How do you cover a surface that is both greasy and positively charged? The site here, on a T5 Orf172 DNA-binding domain-containing protein from the fungus Gymnopus androsaceus JB14, mixes hydrophobic side chains with helices bearing arginines. A binder has to bury the former without stranding the charges of the latter.

Target: MKRSREFLKRRLEVLKARPISAADGPGFLYPFFETDYMVKVGTTVNPCQRKRQWNTDCYNPLRVWYDPIPCPNSHRAEAIAHILLEMRCLDRPKRACLTCGKRHREKFTFNGTRQEILRRVRRVLLRAISM

Starting nanobody: DVQLVESGGGLVQPGGSLRLSCAASGDTSRILFMGWYRQAPGKQRELVATILGGGRTGYADSVKGRFTISRDNAKNTVYLQMNSLRPEDTAVYYCNAILVSESLDLSSYWGQGTLVTVSS

The predicted pose of the binder on its target:
Amino acid sequence: MKRSREFLKRRLEVLKARPISAADGPGFLYPFFETDYMVKVGTTVNPCQRKRQWNTDCYNPLRVWYDPIPCPNSHRAEAIAHILLEMRCLDRPKRACLTCGKRHREKFTFNGTRQEILRRVRRVLLRAISM
Amino acid sequence: DVQLVESGGGLVQPGGSLRLSCAASGDTSRILFMGWYRQAPGKQRELVATILGGGRTGYADSVKGRFTISRDNAKNTVYLQMNSLRPEDTAVYYCNAILVSESLDLSSYWGQGTLVTVSS
């Protein structure tokens, strides 16, 4: 269930105004499709290792990975990206994962073809990195 | 398409300094940002420093306070100033550029690398 636009707008303004933390170093934002319409965006310093961890802990052979995007302050970029994605998504599921039983936060559903969704997600990620 | 040419690597004693350069040529107007990676023998390539078009920088914890990334927009050149070098900084250093198309497709370009050896 997605939060209200008013709440998300306030949180975005707070994140944008916050000084960039010295502890927030470079990393990668990585998008993948969990299903045809559901996208996860996470952050990591090692995309190859992170992909192996997902495959070990929560195997999904239908998952489709897209190129990770480097950024100078990866945790800030991820937080902003999640807010922007939530503002645009149809839904943000809260249910436990049927495969591993964990609640995988930061998954978002969208309308459209996979390519249309990927382009919208990429635009959000690039904006979040620059903000 | 973009070509990247690194220079400035070499052999240096611990505590020494080196300045790496990465000159970009070709379709440089599409460059979204640039960065430096390094790869030590037997290890995976790791991100060391990044710089956005607007000048914001980011550094891996292992190099903060010792390395500085900078850009000369007129020359389309990115630099990595490496100070207080340690043996664990020994690696091949690679320059990377990420380009974006009008359709938001991303392309990644790499230089050939320049070897930095820190040894007494």
């Amino acid at each position: 269930m997605k939060r209200s636009r008013e709440f998300l707008k306030r949180r975005l303004e707070v994140l944008k105004a916050r000084p960039i933390s010295a502890a927030d170093g470079p990393g990668f934002l990585y998008p993948f499709f969990e299903t045809d319409y559901m996208v996860k965006v996470g952050t990591t310093v090692n995309p190859c290792q992170r992909k192996r961890q997902w495959n070990t802990d929560c195997y999904n052979p239908l998952r489709v990975w897209y190129d990770p995007i480097p950024c100078p302050n990866s945790h800030r970029a991820e937080a902003i990206a999640h807010i922007l994605l939530e503002m645009r998504c149809l839904d943000r599921p809260k249910r436990a994962c049927l495969t591993c039983g964990k609640r995988h936060r930061e998954k978002f559903t969208f309308n459209g073809t996979r390519q249309e969704i990927l382009r919208r997600v990429r635009r959000v990620l690039l904006r979040a990195i620059s903000m | 398409d973009v070509q990247l040419v690194e220079s400035g690597g070499g052999l240096v004693q611990p505590g020494g300094s080196l300045r790496l350069s990465c000159a970009a040529s070709g379709d440089t107007s599409r460059i979204l940002f640039m960065g430096w990676y390094r790869q030590a023998p037997g290890k995976q390539r790791e991100l060391v420093a990044t710089i956005l078009g607007g000048g914001r920088t980011g550094y891996a914890d292992s190099v903060k306070g010792r390395f500085t990334i900078s850009r000369d927009n007129a020359k389309n050149t990115v630099y990595l100033q490496m100070n207080s070098l340690r043996p664990e900084d020994t690696a091949v250093y690679y320059c990377n550029a990420i380009l974006v198309s009008e359709s938001l497709d991303l392309s990644s370009y790499w230089g050939q690398g320049t070897l930095v050896t820190v040894s007494s």

Every structure and binding effect described here was computed, not measured. Numbering is sequential along each chain and follows no antibody scheme. Mutations were always in the nanobody, and each was compared with the current lead, initially the starting design.

## Trial 1: R56Y

The binder's R56, in CDR2, lay against target I20 and hydrogen-bonded to the backbone of I129 and M131, despite the like charge of R76 nearby. Tyrosine ranked lower, and the complex could not be modelled reliably. Those hydrogen bonds probably mattered more than the repulsion.

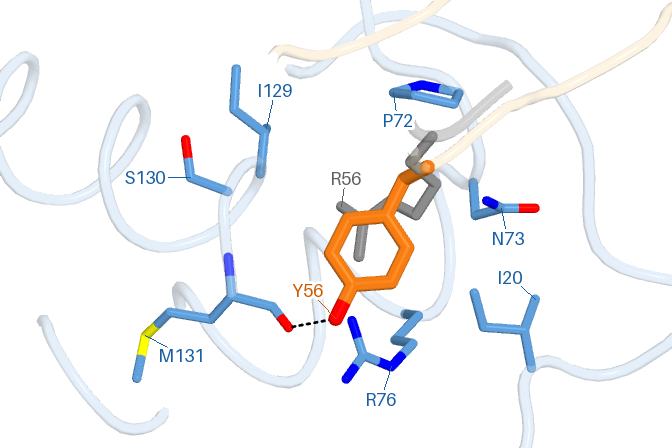
R56Y near target I20, R76, I129 and M131, with the old side chain gray, the new one orange and the target blue. Throughout, dashed lines are the polar contacts of just the one model drawn; the text goes by what most predictions agree on, which may be fewer bonds.

## Trial 2: L106G

In CDR3, L106 rested on target I69. Glycine underperformed in silico and gave no dependable structure. Removing the side chain presumably gave up hydrophobic contact, and may have loosened the loop.

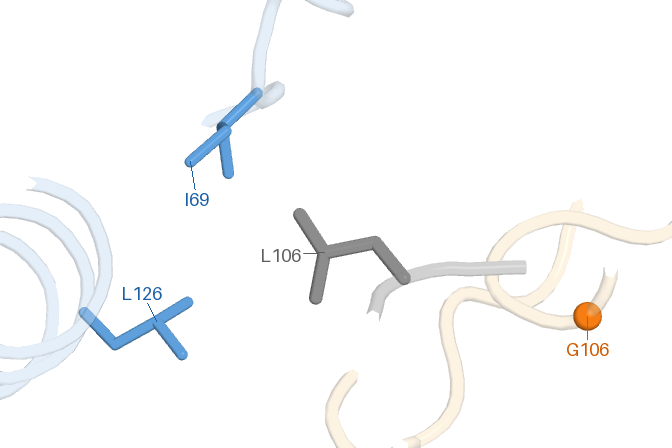
L106G laid onto the earlier design's pose, beside target I69 and L126.

## Trial 3: T57I

T57 in CDR2 only grazed target P72 and N73. Isoleucine ranked about level and was not kept. It merely brushed P72, so its greasier side chain apparently found little to bury.

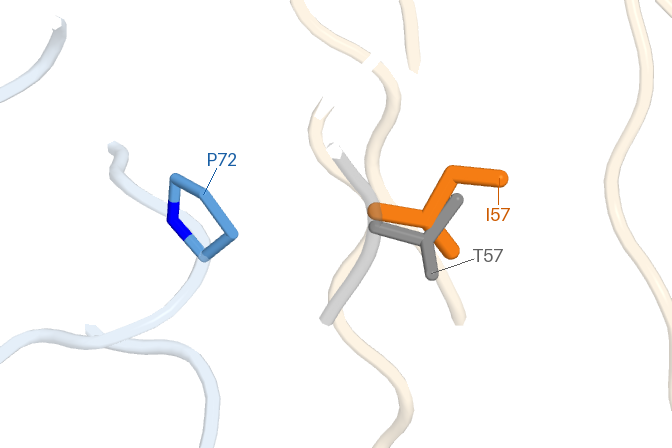
T57I beside target P72.

## Trial 4: F33H

The ring of F33, in CDR1, sat on target I69 and P70. Histidine was predicted to weaken binding, and its placement was uncertain. A polar ring likely suited this nonpolar patch poorly.

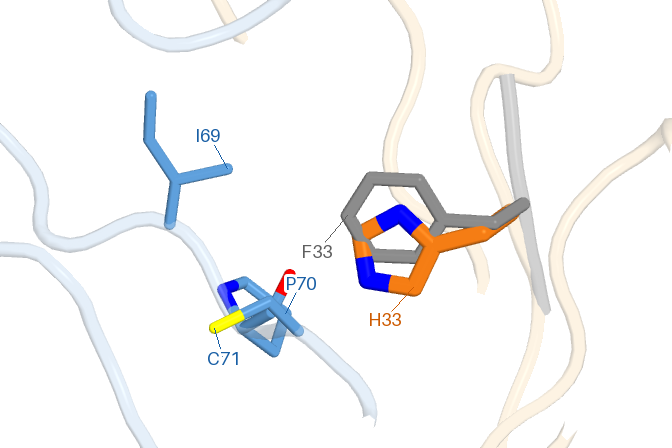
F33H with target I69, P70 and C71.

## Trial 5: L52Y

L52 in CDR2 nestled against target P72 and I129. Tyrosine was inferior by the score, with no trustworthy pose. A rigid ring may not have fitted the space that leucine filled.

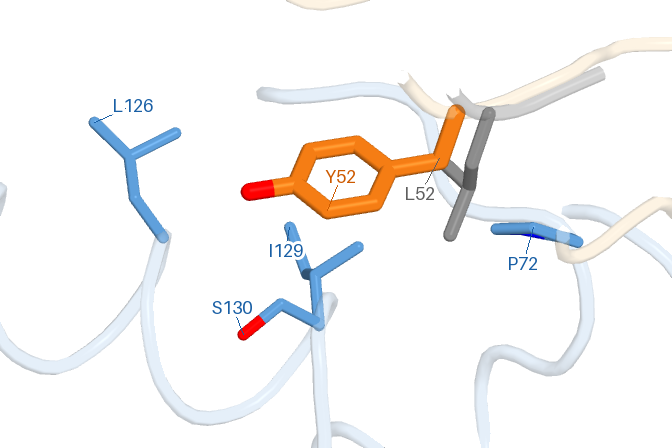
L52Y near target P72, L126, I129 and S130.

## Trial 6: L106V

Valine replaced the CDR3 leucine that leaned on target I69. It ranked lower, and the binding mode was unresolved. Together with the glycine result, this suggested that the position needed leucine's reach.

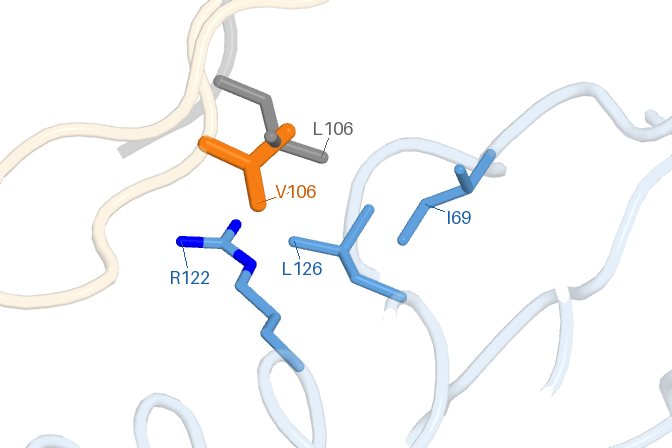
L106V with target I69, R122 and L126.

## Trial 7: G58S

G58 in CDR2 made only glancing contact with target P26 and P72. Serine was expected to reduce affinity and yielded no reliable complex. Such faint contacts did not explain the loss, though glycine may have offered clearance or backbone freedom.

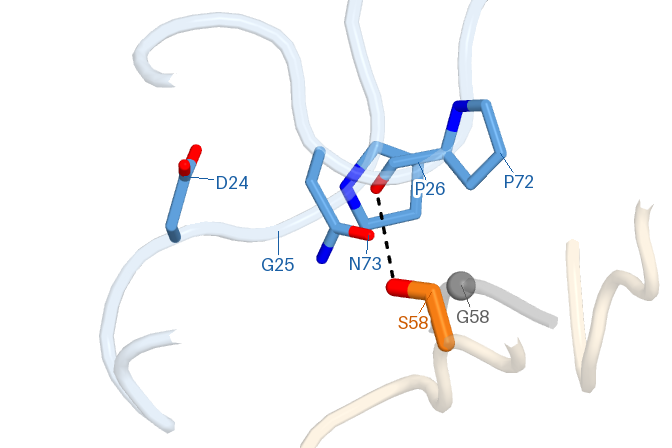
G58S near target G25, P26, P72 and N73.

## Trial 8: S103Y

S103 in CDR3 just skimmed target R119. Tyrosine outperformed it in silico and entered the current lead. Y103 hydrogen-bonded to R119 through its backbone, while the binder's F33 lost contact with target P70. Since the new bond did not involve the ring, tyrosine may have helped by repositioning the loop.

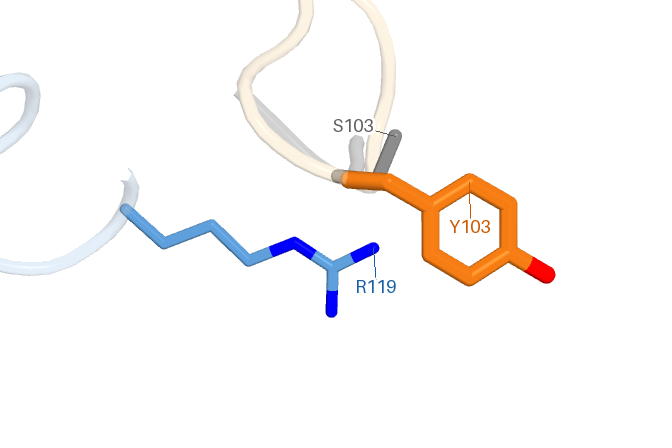
S103Y beside target R119.

## Trial 9: D105E

D105 in CDR3 formed a salt bridge with target R122. Glutamate ranked far lower, with no credible docked structure. The charge was unchanged, so the extra methylene probably upset the geometry of the ion pair or the loop.

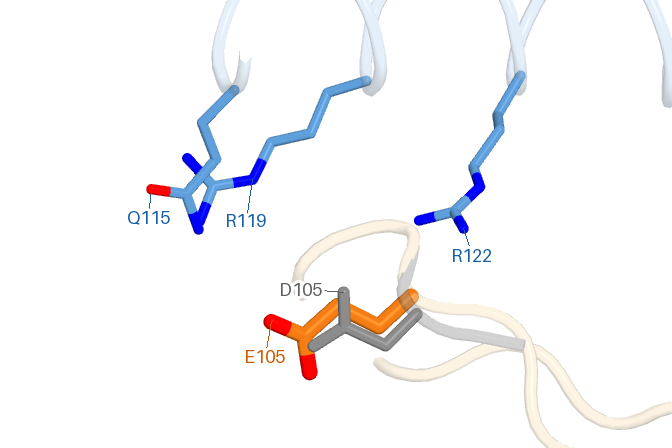
D105E with target Q115, R119 and R122.

## Trial 10: F33Y

In the current lead, the binder's F33 contacted target I69, L126 and I129. Tyrosine was predicted to weaken binding sharply, and the pose became uncertain. Like histidine, it brought polarity to a greasy patch, and its hydroxyl may also have lacked room.

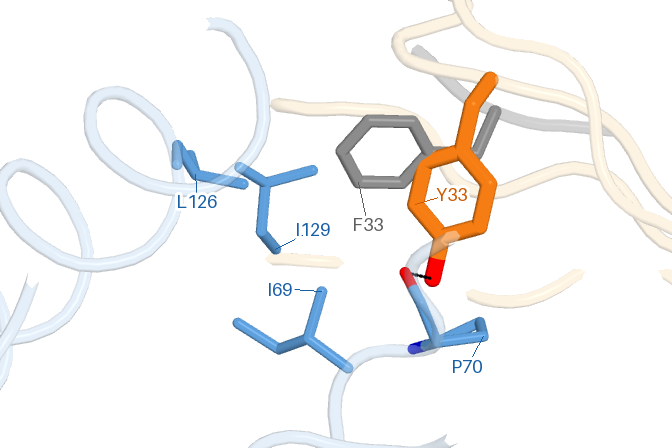
F33Y among target I69, P70, L126 and I129.

## Trial 11: L52K

Lysine took the place of the CDR2 leucine touching target P72 and I129. It underperformed by a wide margin in silico and could not be placed reliably. Burying a charge against those nonpolar residues would likely be costly.

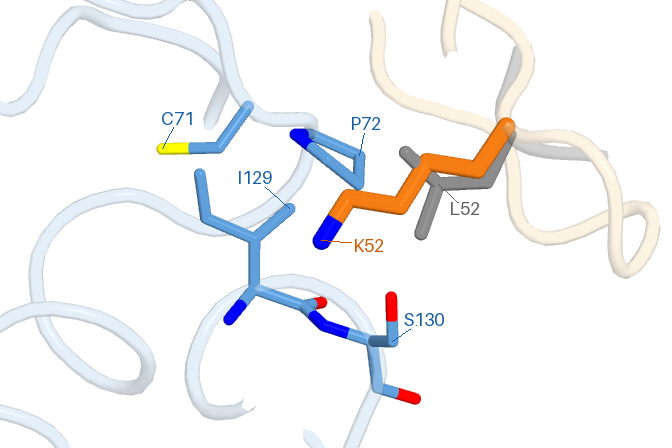
L52K laid onto the earlier design's pose, near target P72, I129 and S130.

## Trial 12: R56H

The binder's R56 now touched target P72 as well as I20, and still bonded to the backbone of I129 and M131. Histidine was inferior by the score and left the arrangement in doubt. It can donate hydrogen bonds, but probably could not reproduce arginine's reach.

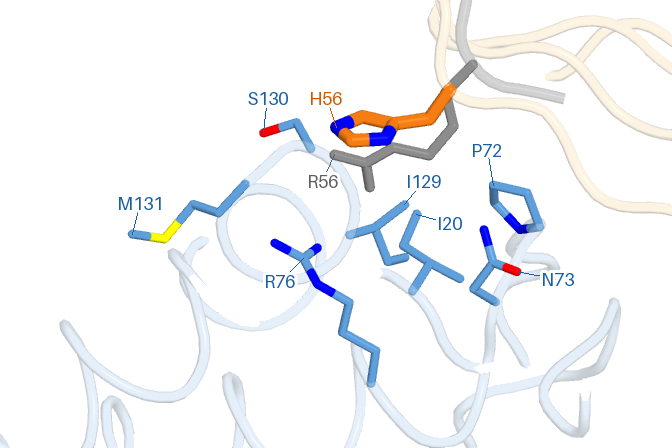
R56H near target I20, P72, I129 and M131.

## Trial 13: L52W

Tryptophan was tried where the binder's L52 met target P72 and I129. It ranked lower, without a convincing pose. With tyrosine and lysine also behind, this spot seemed to prefer a compact aliphatic side chain.

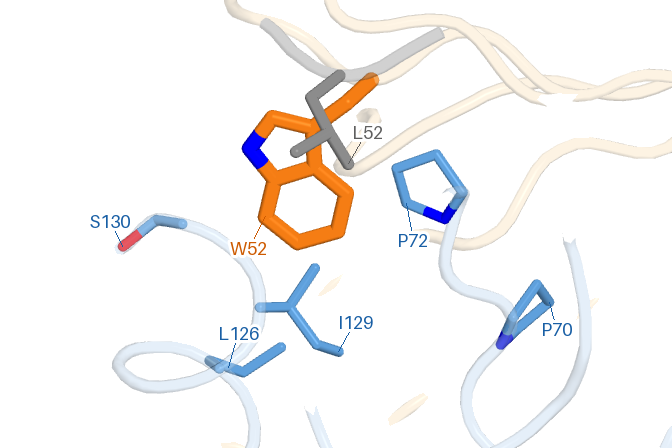
L52W with target P72, L126, I129 and S130.

## Trial 14: Y59K

Y59 in CDR2 lightly brushed target G25 and P26. Lysine left predicted binding essentially unchanged and was not carried forward. It made the same faint contacts, suggesting that this peripheral side chain contributed little.

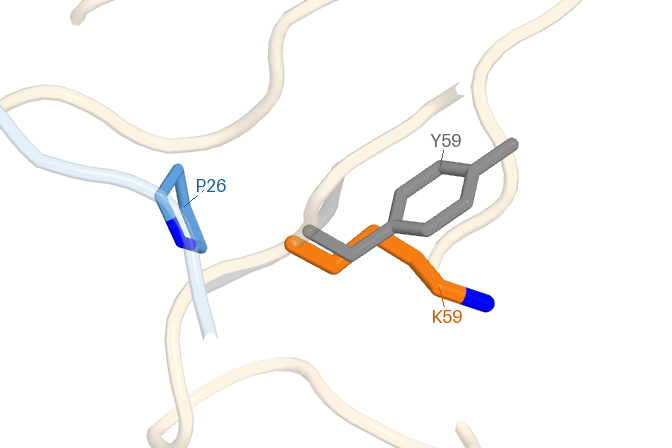
Y59K beside target P26.

## Trial 15: L104Q

L104 in CDR3 lay against target R119 and R123, while its backbone hydrogen-bonded to R122. Glutamine was expected to reduce affinity greatly, and no reliable structure emerged. Arginine has a hydrocarbon stem beneath its charged tip, and leucine probably covered those stems better than an amide could.

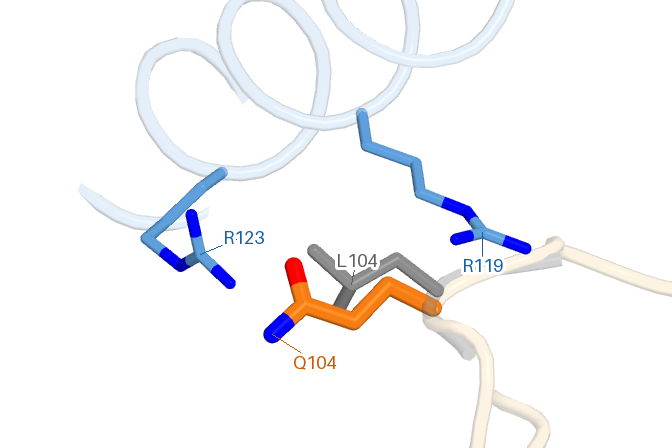
L104Q laid onto the earlier design's pose, with target R119 and R123.

## Trial 16: F33I

Isoleucine replaced the CDR1 phenylalanine resting on target I69, L126 and I129. It was far superior by the score and joined Y103 in the current lead. I33 sat against P70 instead, so more contact could not explain the gain. A smaller, branched side chain may have eased crowding while avoiding the polarity of histidine and tyrosine.

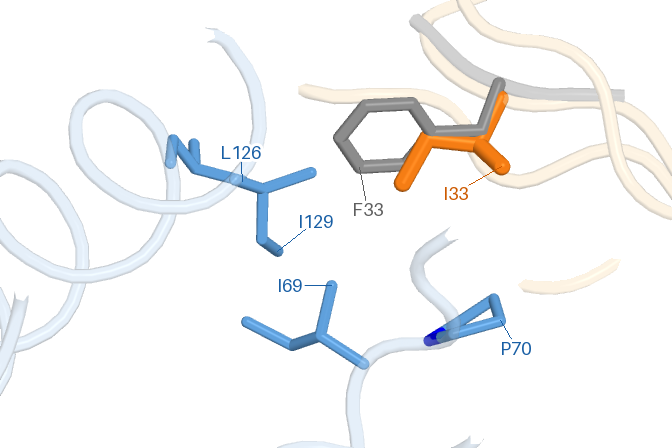
F33I among target I69, P70, L126 and I129.

## Trial 17: R56F

The binder's R56 touched target I20 and P72 and bonded to the backbone of I129, S130 and M131, still close to R76. Phenylalanine ranked lower. F56 kept only the I20 contact, shedding the hydrogen bonds along with the repulsion.

Elsewhere, the binder's I33 reached target I129, L52 met S130 and K64 bonded to the backbone of D24, while L106 lost contact with R122. These shifts apparently did not make up for arginine's hydrogen bonds.

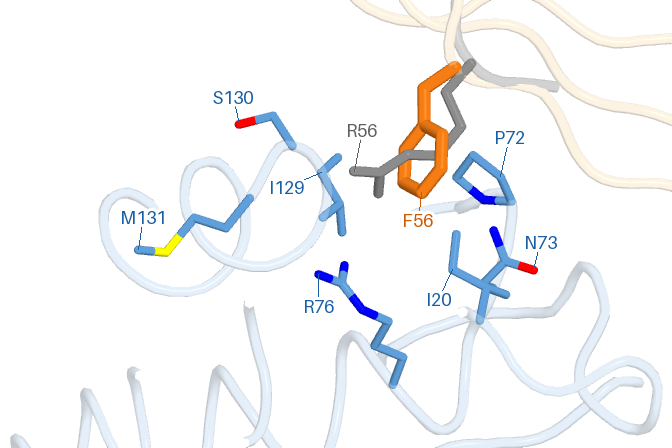
R56F near target I20, R76, I129, S130 and M131.

## Trial 18: L32F

L32 in CDR1 leaned on target L126. Phenylalanine was predicted to strengthen binding and was kept. F32 spanned both L126 and I129, and the binder's V100 also came against L126. The broader ring likely covered more of the helix's hydrophobic face.

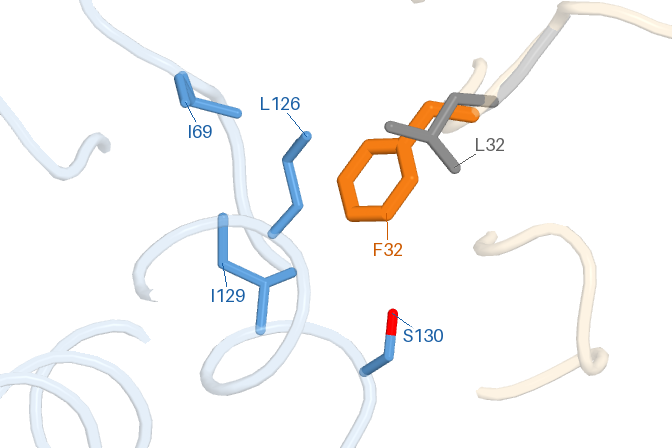
L32F with target I69, L126, I129 and S130.

## What this target wants

The best design carried L32F+F33I+S103Y. It ranked far higher than the start, and its interface was modelled with confidence.

Final nanobody: DVQLVESGGGLVQPGGSLRLSCAASGDTSRIFIMGWYRQAPGKQRELVATILGGGRTGYADSVKGRFTISRDNAKNTVYLQMNSLRPEDTAVYYCNAILVSEYLDLSSYWGQGTLVTVSS

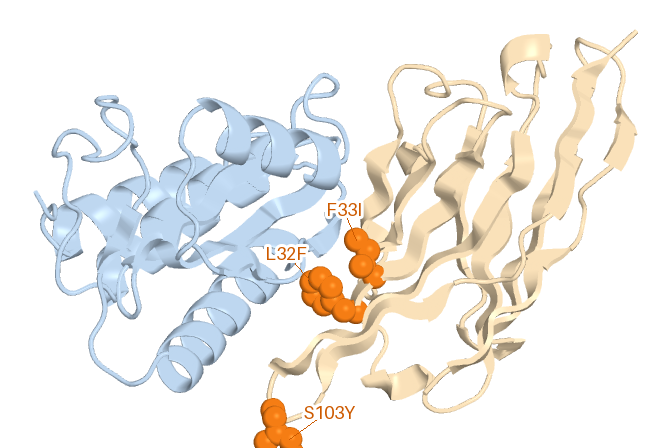
The whole final complex, with the target pale blue, the binder pale orange and side chains that differ from the start as orange spheres.

The predictions favored nonpolar side chains of well-matched size over the target's hydrophobic center. That meant phenylalanine at binder position 32 against L126 and I129, isoleucine at 33 against P70, and leucines at 52, against P72 and I129, and at 106, against I69.

Along the target's arginine-bearing helix, they favored tyrosine at binder position 103, leucine at 104 against R119 and R123, and aspartate at 105 paired with R122. At 56 they preferred arginine, hydrogen-bonded to the target's C-terminal backbone, even with R76 nearby. The binder's Y37 and L47 also covered target F28, Q44 bonded to N46, K64 to the backbone of A22, and I98 rested on P70, but these positions were never varied.

Positions 57 and 59 each tolerated the replacement tried. The predictions argued against polar rings at 33, aromatics or lysine at 52, rings at 56, serine in place of glycine at 58, a polar amide at 104, a longer acid at 105 and a shorter side chain at 106.